The binder covers a mixed surface on its target, a GCN5-related N-acetyltransferase from Exiguobacterium. Helices rich in acidic and hydrophobic side chains form one part of the site, and neighbouring strands and loops add aromatic rings and polar groups. The binder is an 82-residue minibinder that starts out meeting this surface through its third and fourth helices and the loop between them.

Target sequence: MTIHFDRMTESEIANYVTWLIDDYAKDVARNYQLPMVLAQEESTQLIRDLFPDNQPGEGQTIVHVMNGNTRVGILWYVFQAESNRIFIYHILIEEMYRGQGYATAVFEKLERVASEELGATSIGLSVFGTNPDAQRLYKRLGYQEASIAMNKQL

Starting binder: MKRLPTLDEIEAELLPHYTEKQQAAIRRAFRVGRRWARRNGGGKSTRAFQQETIGAILRYLAKFYSSAELFEFLHRVRAIQI

Predicted complex (target, then binder):
């Protein structure tokens, strides 16, 4: 397994943004108890604002996750230089490649890039409450809960 | 229906929902947004231009905050604009 990161083209970013808006809106609607129309509108605004002109904003990196010549996933992160911190906005391993250690390898590579190339002293992420598999993986990788946002439907 | 609030009105309505540390970052982000608007708008007051300005504010806040925090910020802004 030889993981590396390839930059996306403008058209690949546009396709990813379109897909991500829908996927993120579903998670937001489910986790925040919002009507899907509202979740879609707000996710559209957020995500398009983070990719002005279909380009990543300052400090942001969005890449294909590669195993050799095979695209196995996507990684989107930001380097927050003022706090020397990486924040992972999204990591996706394509369904057919799940359960094969790719997510772990991506985290290991990103952590090396963060510490050795960027000088970051911490790395963070956020995970929806309805995603317990991801929560278990992150705890296994040494991530600790920093804060917990909670909702109750009335 | 209410009229489109100014950026100053949006900022004022937002701040009470945040801690003092968050308020400092939001105030800085709104200063960035107002500078961006002066450079790019030349006095525009349309809803579309306000959304572009809010985009500049969001991109500044993304240097400090998670996507969940940015989503909550945007949700509050839109509630004020309605």
């Amino acid at each position: 397994m030889t993981i590396h990161f390839d930059r996306m083209t403008e058209s690949e970013i546009a396709n990813y943004v379109t897909w991500l808006i829908d996927d993120y809106a579903k998670d937001v609607a489910r986790n925040y108890q919002l009507p899907m129309v509202l979740a879609q509108e707000e996710s559209t605004q957020l995500i398009r604002d983070l990719f002005p002109d279909n380009q990543p904003g300052e400090g942001q990196t969005i890449v294909h996750v590669m195993n050799g010549n095979t695209r196995v996933g996507i990684l989107w992160y930001v380097f927050q230089a003022e706090s020397n911190r990486i924040f992972i906005y999204h990591i996706l391993i394509e369904e057919m490649y799940r359960g094969q250690g790719y997510a772990t390898a991506v985290f290991e590579k990103l952590e090396r890039v963060a510490s050795e190339e960027l000088g970051a002293t911490s790395i963070g992420l956020s995970v929806f409450g309805t995603n317990p598999d991801a929560q278990r993986l992150y705890k296994r990788l040494g991530y600790q809960e920093a804060s917990i946002a909670m909702n109750k439907q009335l | 229906m209410k009229r489109l609030p100014t950026l100053d009105e949006i900022e004022a309505e937002l701040l009470p929902h945040y801690t003092e540390k968050q308020q400092a970052a939001i105030r800085r982000a709104f200063r960035v947004g107002r500078r961006w608007a002066r450079r790019n708008g030349g006095g525009k007051s349309t809803r579309a231009f306000q959304q572009e300005t809010i985009g500049a504010i969001l991109r500044y806040l993304a240097k400090f905050y998670s996507s969940a925090e940015l989503f909550e910020f945007l949700h509050r802004v839109r509630a004020i604009q309605i």

Every structure here is computed, and every verdict on binding is a prediction drawn from scoring a modelled interface, with nothing measured. Each step applies its edits to the running best binder.

## Step 1: positions 64 and 74

Q: What does F64Y/L74G, spanning helices 3 and 4, do to the starting design?

A: Predicted binding is reduced. Binder F64 originally rests against target E82, and binder L74 against target E42, Q45 and L46. The variant cannot be placed reliably on the target. Glycine removes a packing side chain and tends to loosen helices, a plausible cause, though the tyrosine may contribute. Neither edit is kept.

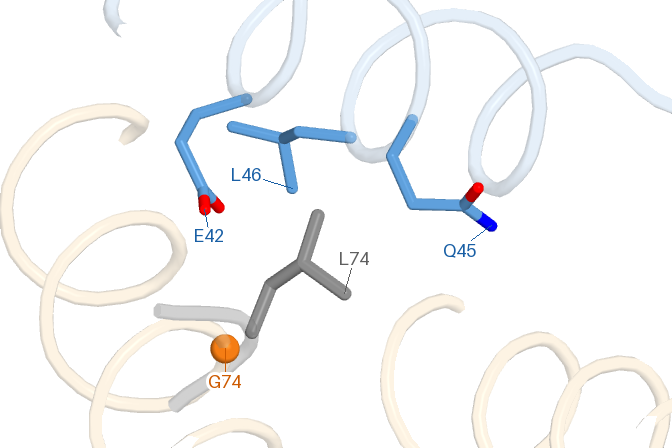
L74G is shown with the old side chain in gray, the new residue in orange, and target E42, Q45 and L46 in blue. In every panel, a dashed line is a polar contact in that particular model; some don't hold up in repeat predictions, and the text doesn't count them.

## Step 2: position 63

Q: How does K63L in helix 3 fare?

A: It is expected to hurt. The binder's lysine forms a salt bridge with target E58, which uncharged leucine cannot do. Losing that attraction is a likely cost, but the variant's binding position is too uncertain to inspect. The starting design remains the running best.

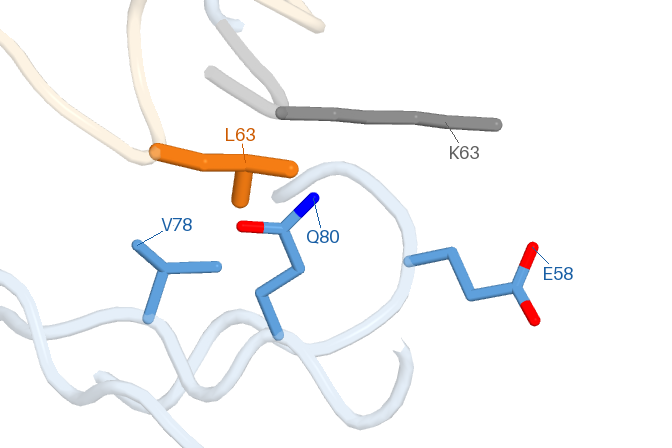
K63L appears beside target E58, V78 and Q80.

## Step 3: position 59

Q: What follows from R59E, a charge reversal in helix 3?

A: The variant is inferior by the score and is set aside. Binder R59 hydrogen-bonds to the backbone of target D49 and lies against D49 and P52. No dependable arrangement emerges with glutamate, which cannot donate that bond and would probably be repelled by this acidic region.

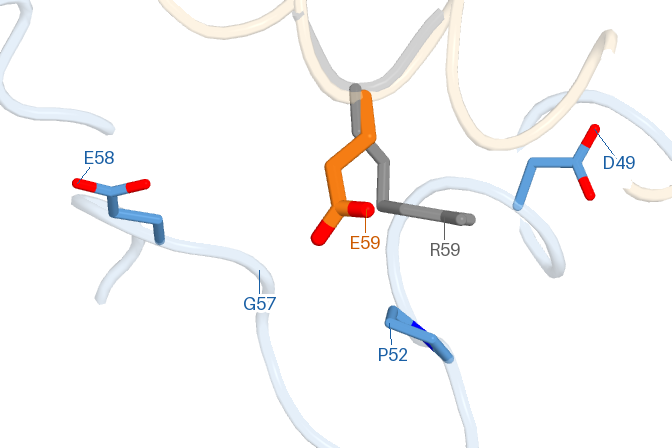
R59E is overlaid on the earlier design's pose, near target D49, P52, G57 and E58.

## Step 4: position 63

Q: What about a small side chain in helix 3, with K63A?

A: Predicted binding is reduced, and lysine stays. The model again leaves the binder's placement uncertain. Alanine and leucine differ in size, yet both fall short, which suggests that the shared loss of the salt bridge to target E58 matters more than bulk.

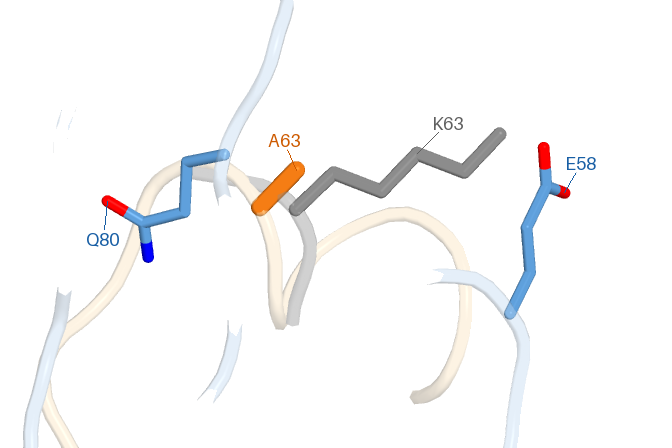
K63A is laid onto the earlier design's pose beside target E58 and Q80.

## Step 5: positions 70 and 71

Q: How does the design respond to L70F/F71I in helix 4?

A: The pair is expected to hurt and is dropped. Binder L70 sits against target L46 and L50, while binder F71 reaches target Y24, V28, L34, E42 and L46. The variant yields no trustworthy complex. Both replacements are hydrophobic, so shape probably matters here, although the two effects cannot be separated.

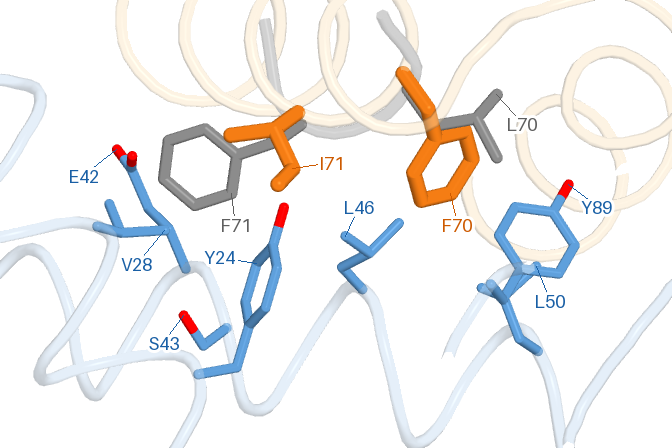
L70F/F71I is superimposed on the earlier design's pose, among target Y24, V28, E42, L46, L50 and Y89.

## Step 6: position 67

Q: What is the effect of S67L, at the start of helix 4?

A: Predicted binding is greatly improved. The binder's serine packs only against target Y89. Leucine keeps that contact and extends to target Y24, L46 and W76. It appears to fill a hydrophobic pocket between the target's helices and strands that small, polar serine leaves largely empty. S67L is carried forward in the new running best.

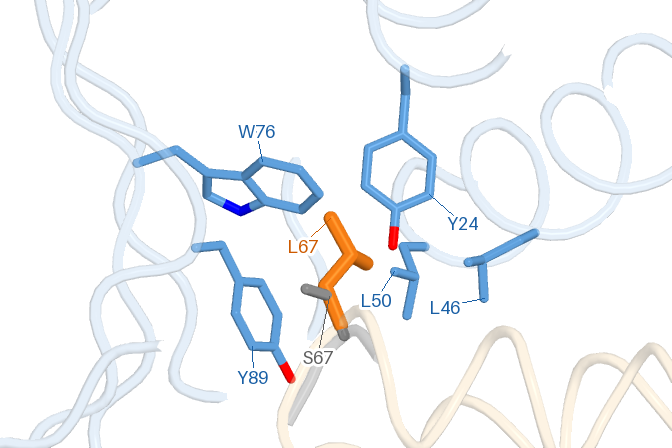
S67L is surrounded by target Y24, L46, L50, W76 and Y89.

## Step 7: position 51

Q: What happens with Q51A in helix 3?

A: Predicted binding is essentially unchanged. Binder Q51 hydrogen-bonds to target Q45, whereas alanine only grazes target Q45 and D49. The bond seems to add little, perhaps because water can satisfy the same polar groups. The running best keeps glutamine.

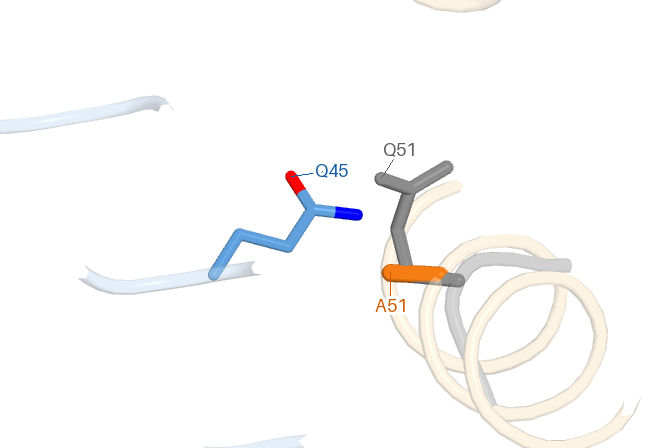
Q51A is shown next to target Q45.

## Step 8: positions 59 and 67

Q: How does R59Y/L67Y, placing tyrosines in helices 3 and 4, compare?

A: It is far inferior by the score. In the running best, binder R59 bonds to the backbone of target D49, and binder L67 nestles among target Y24, L46, W76 and Y89. The variant has no convincing docked position. Tyrosine may be too large or polar for the pocket, and losing arginine may add to the cost. Both edits are discarded.

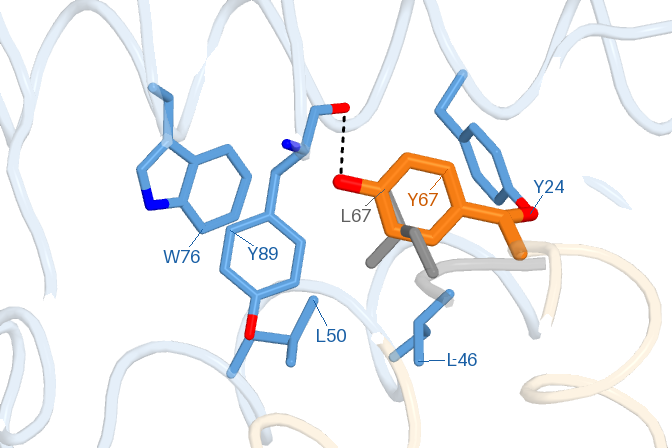
L67Y is drawn with target Y24, L46, L50, W76 and Y89.

## Step 9: positions 58 and 68

Q: What comes of L58F/A68Y, in helices 3 and 4?

A: Predicted binding is sharply reduced, so neither edit stays. Binder F58 contacts target L46 as leucine does. Binder A68 only skims target Y24, Y32 and S126, while its tyrosine replacement presses against target Y32, S126 and F128. However, binder Y65 loses its backbone hydrogen bond to target Y89. The extra bulk may shift the binder's loop, at a cost that outweighs the new packing.

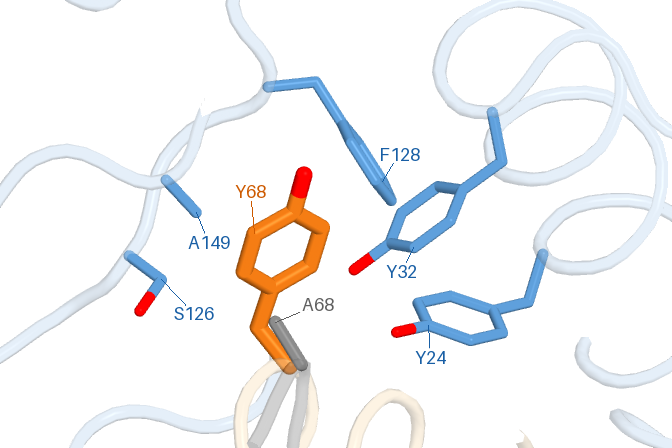
A68Y appears among target Y24, Y32, S126, F128 and A149.

## Step 10: positions 55 and 65

Q: Where does G55K/Y65Q, in helix 3 and the following loop, leave the design?

A: It is expected to hurt considerably and is not kept. Binder K55 leans on target D49, which glycine scarcely reaches. Binder Q65 lacks the tyrosine's backbone bond to target Y89 and only brushes Y89 and Q80. Contacts from binder Q51 to target Q45 and binder R59 to target P52 also disappear. Glutamine has the same backbone groups as tyrosine, so the missing bond suggests a displaced loop, which either edit could cause.

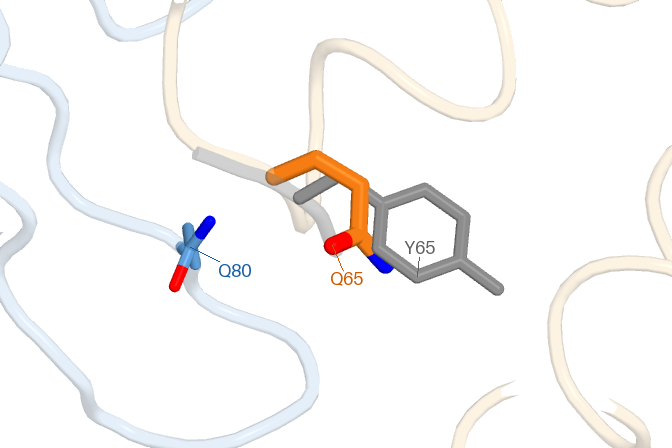
Y65Q is shown near target Q80.

## Step 11: position 74

Q: What does the polar substitution L74N do in helix 4?

A: Predicted binding is reduced. The binder's leucine lies against target Q45 and L46. Asparagine instead hydrogen-bonds to Q45, while binder Q51 loses its own bond to that residue. The new bond apparently does not repay the lost nonpolar packing, and leucine is retained.

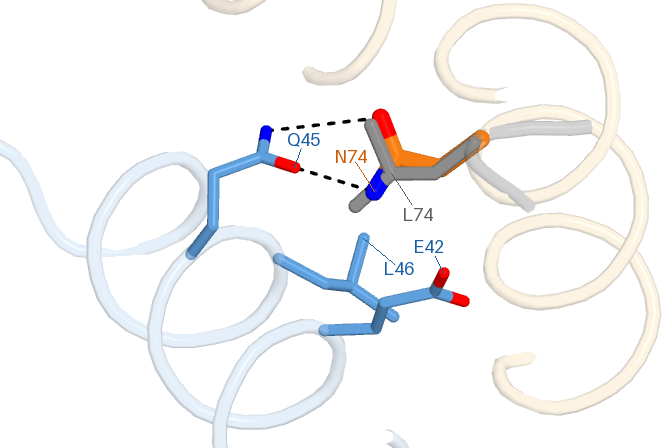
L74N faces target E42, Q45 and L46.

## Step 12: positions 64 and 75

Q: How does F64H/H75K, in helices 3 and 4, turn out?

A: By the score, it is much inferior. Binder H64 trades phenylalanine's packing against target E82 for a hydrogen bond. Binder K75 hardly reaches target E42, giving up histidine's hydrogen bond and packing. Binder L58 gains contact with target L50, but binder F71 parts from target L34 and binder Q51 loses its bond to target Q45. Poorer packing at either edited site could be responsible, and both edits are dropped.

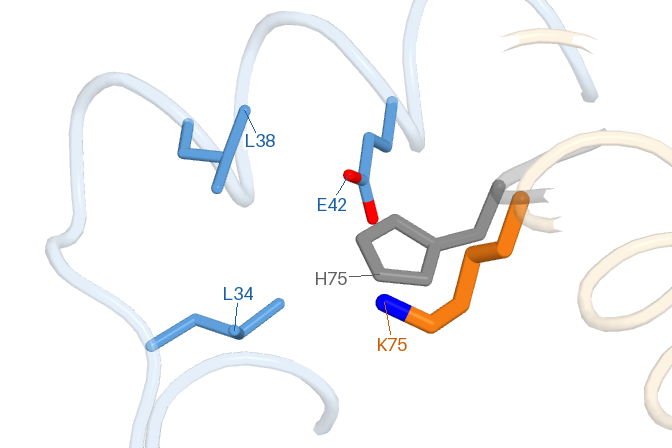
H75K is drawn beside target L34, L38 and E42.

## Step 13: position 62

Q: What results from A62Y in helix 3?

A: Predicted binding is about unchanged. Tyrosine preserves alanine's backbone bonds to target Q80 and Y89, packs against target L50, G57, E58, Q60 and V78, and bonds to the E58 backbone. Binder Y65 also gains a backbone bond to target Q80, and binder L70 meets target Y89. These added contacts do not explain the flat result. Alanine stays.

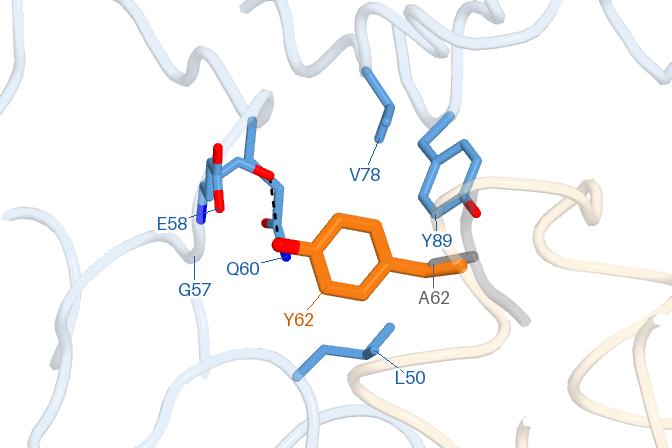
A62Y sits among target L50, G57, E58, Q60, V78 and Y89.

## Step 14: positions 55 and 78

Q: What is the verdict on G55P/R78G, in helices 3 and 4?

A: The pair is expected to hurt badly and is discarded. Binder R78 forms salt bridges with target E41 and E42 and a hydrogen bond with target Q45, all of which glycine forfeits. Binder P55 makes firmer contact with target D49 than glycine does, while binder Q51 loses its bond to target Q45. The lost charge pairing is a likely cause, though proline and glycine can also destabilize helices.

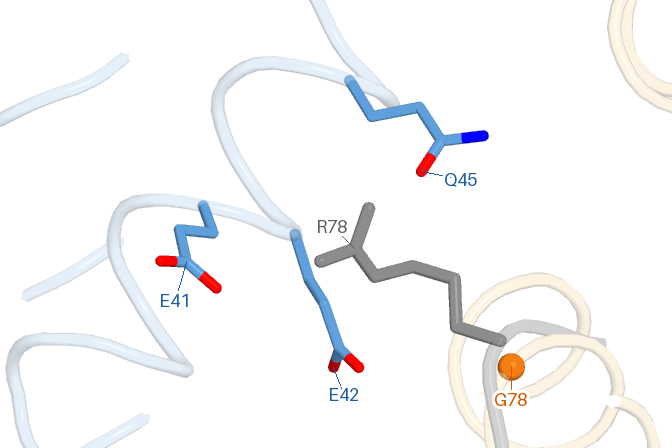
R78G is shown opposite target E41, E42 and Q45.

## Step 15: position 75

Q: How does H75R in helix 4 perform?

A: Predicted binding is greatly reduced, and histidine remains. Arginine replaces histidine's hydrogen bond to target E42 with a salt bridge and adds packing against target L34. Binder L58 gains contact with target L50, and binder Q51 loses the bond to target Q45 that seems dispensable in step 7. The contacts leave this large drop unexplained.

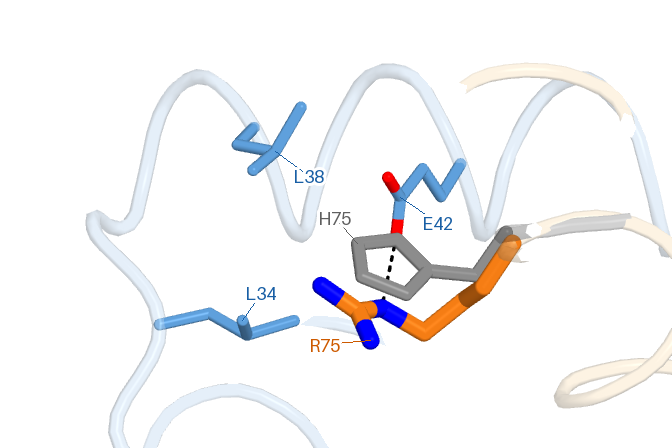
H75R appears with target L34, L38 and E42.

## Step 16: positions 67 and 78

Q: What does L67I/R78E, with both edits in helix 4, bring?

A: The variant is far inferior by the score and is not carried forward. Binder I67 retains leucine's contacts with target Y24, W76 and Y89 but misses L46. Binder E78 puts negative charge beside target E41 and E42, where arginine forms salt bridges. The backbone bond from binder Y65 to target Y89 also goes. Repulsion and a less complete pocket fit may both contribute.

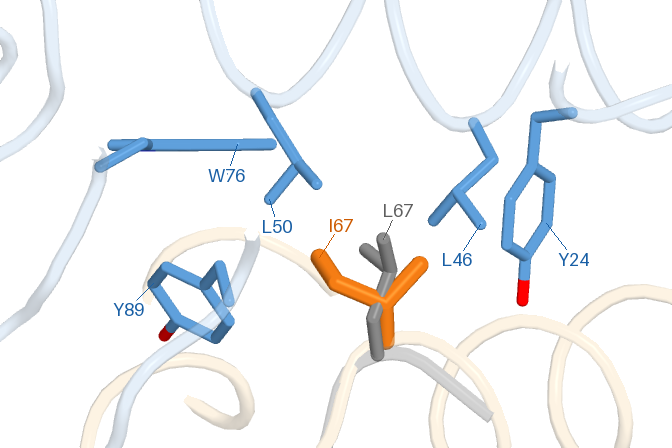
L67I is set among target Y24, L46, L50, W76 and Y89.

## Step 17: positions 65 and 68

Q: What happens with Y65F/A68N, in the loop and helix 4?

A: Predicted binding is improved. Binder F65 keeps the backbone bond to target Y89, which needs no side-chain hydroxyl. Binder N68 goes beyond alanine's glancing contacts, hydrogen-bonding to target Y24 and resting against target F128. Those contacts may explain the gain, but neither edit is tested alone. Both join S67L in the running best.

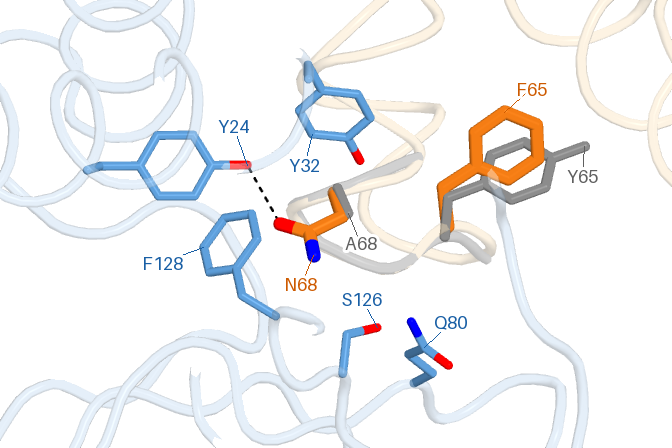
Y65F/A68N is shown with target Y24, Y32, Q80, S126 and F128.

## Step 18: positions 68 and 82

Q: How does N68Q/I82R, in helix 4 and at the binder's C-terminus, fare?

A: It is expected to help, and both edits are kept. Binder Q68 stays against target F128 but lacks asparagine's bond to target Y24. Binder R82 forms a salt bridge with target E42, whereas isoleucine makes no lasting contact. Binder R28 also gains a salt bridge with target E82, and binder F65 a backbone bond to target Q80. Added charge pairing plausibly helps, though the credit belongs to the edits jointly.

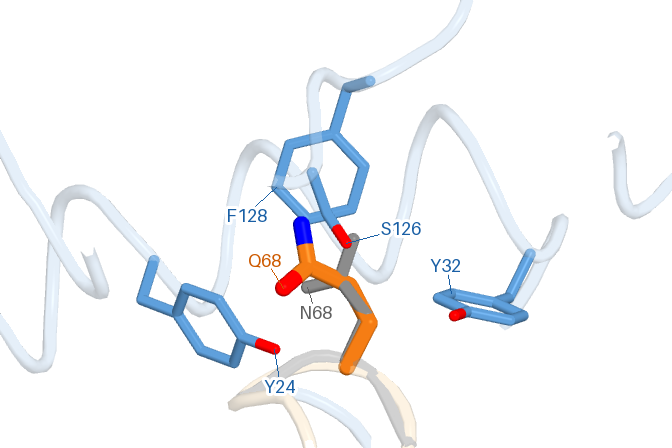
N68Q is drawn near target Y24, Y32, S126 and F128.

## What the predictions favor

The overall best design carries Y65F/S67L/A68Q/I82R and is far superior to the start by the score.

Final binder: MKRLPTLDEIEAELLPHYTEKQQAAIRRAFRVGRRWARRNGGGKSTRAFQQETIGAILRYLAKFFSLQELFEFLHRVRAIQR

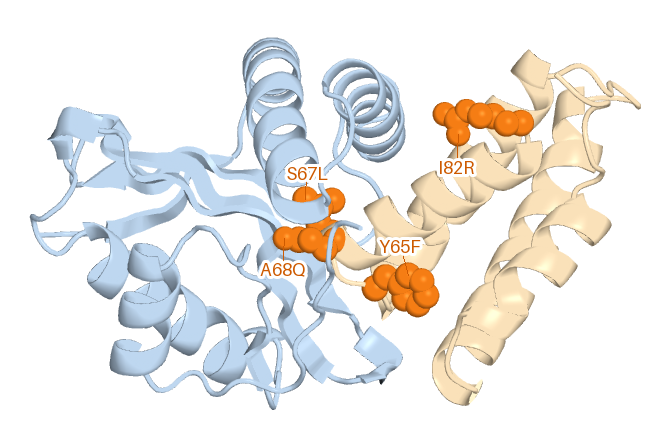
The whole final complex shows the target in pale blue and the binder in pale orange, with orange spheres marking side chains that differ from the start.

The predictions favor a closely fitted hydrophobic centre on binder helix 4. The clearest preference is leucine at position 67, in the pocket formed by target Y24, L46, W76 and Y89. Binder L70, F71 and L74 extend that packing. Nearby, binder A62 and F65 offer backbone hydrogen bonds to target Q80 and Y89, and the leading designs place an amide side chain at binder position 68 against target F128.

Around this centre, the predictions favor positive charges facing the target's acidic residues: binder R59 by target D49, binder K63 by target E58, binder R78 by target E41 and E42, and probably binder R82 by target E42. Binder position 75 is the exception, where histidine is preferred even though arginine can form a salt bridge.

Single edits argue against removing the charge at binder position 63, reversing it at 59, or putting polar asparagine at 74. Paired edits suggest, less firmly, avoiding glycine or proline substitutions in the contacting helices, an acid at 78, and tyrosine at 67 or 68. Extra contacts alone do not ensure better predicted binding, and the favored side chains are those that fit this surface while preserving its packing, backbone bonds and charge pairs with the binder.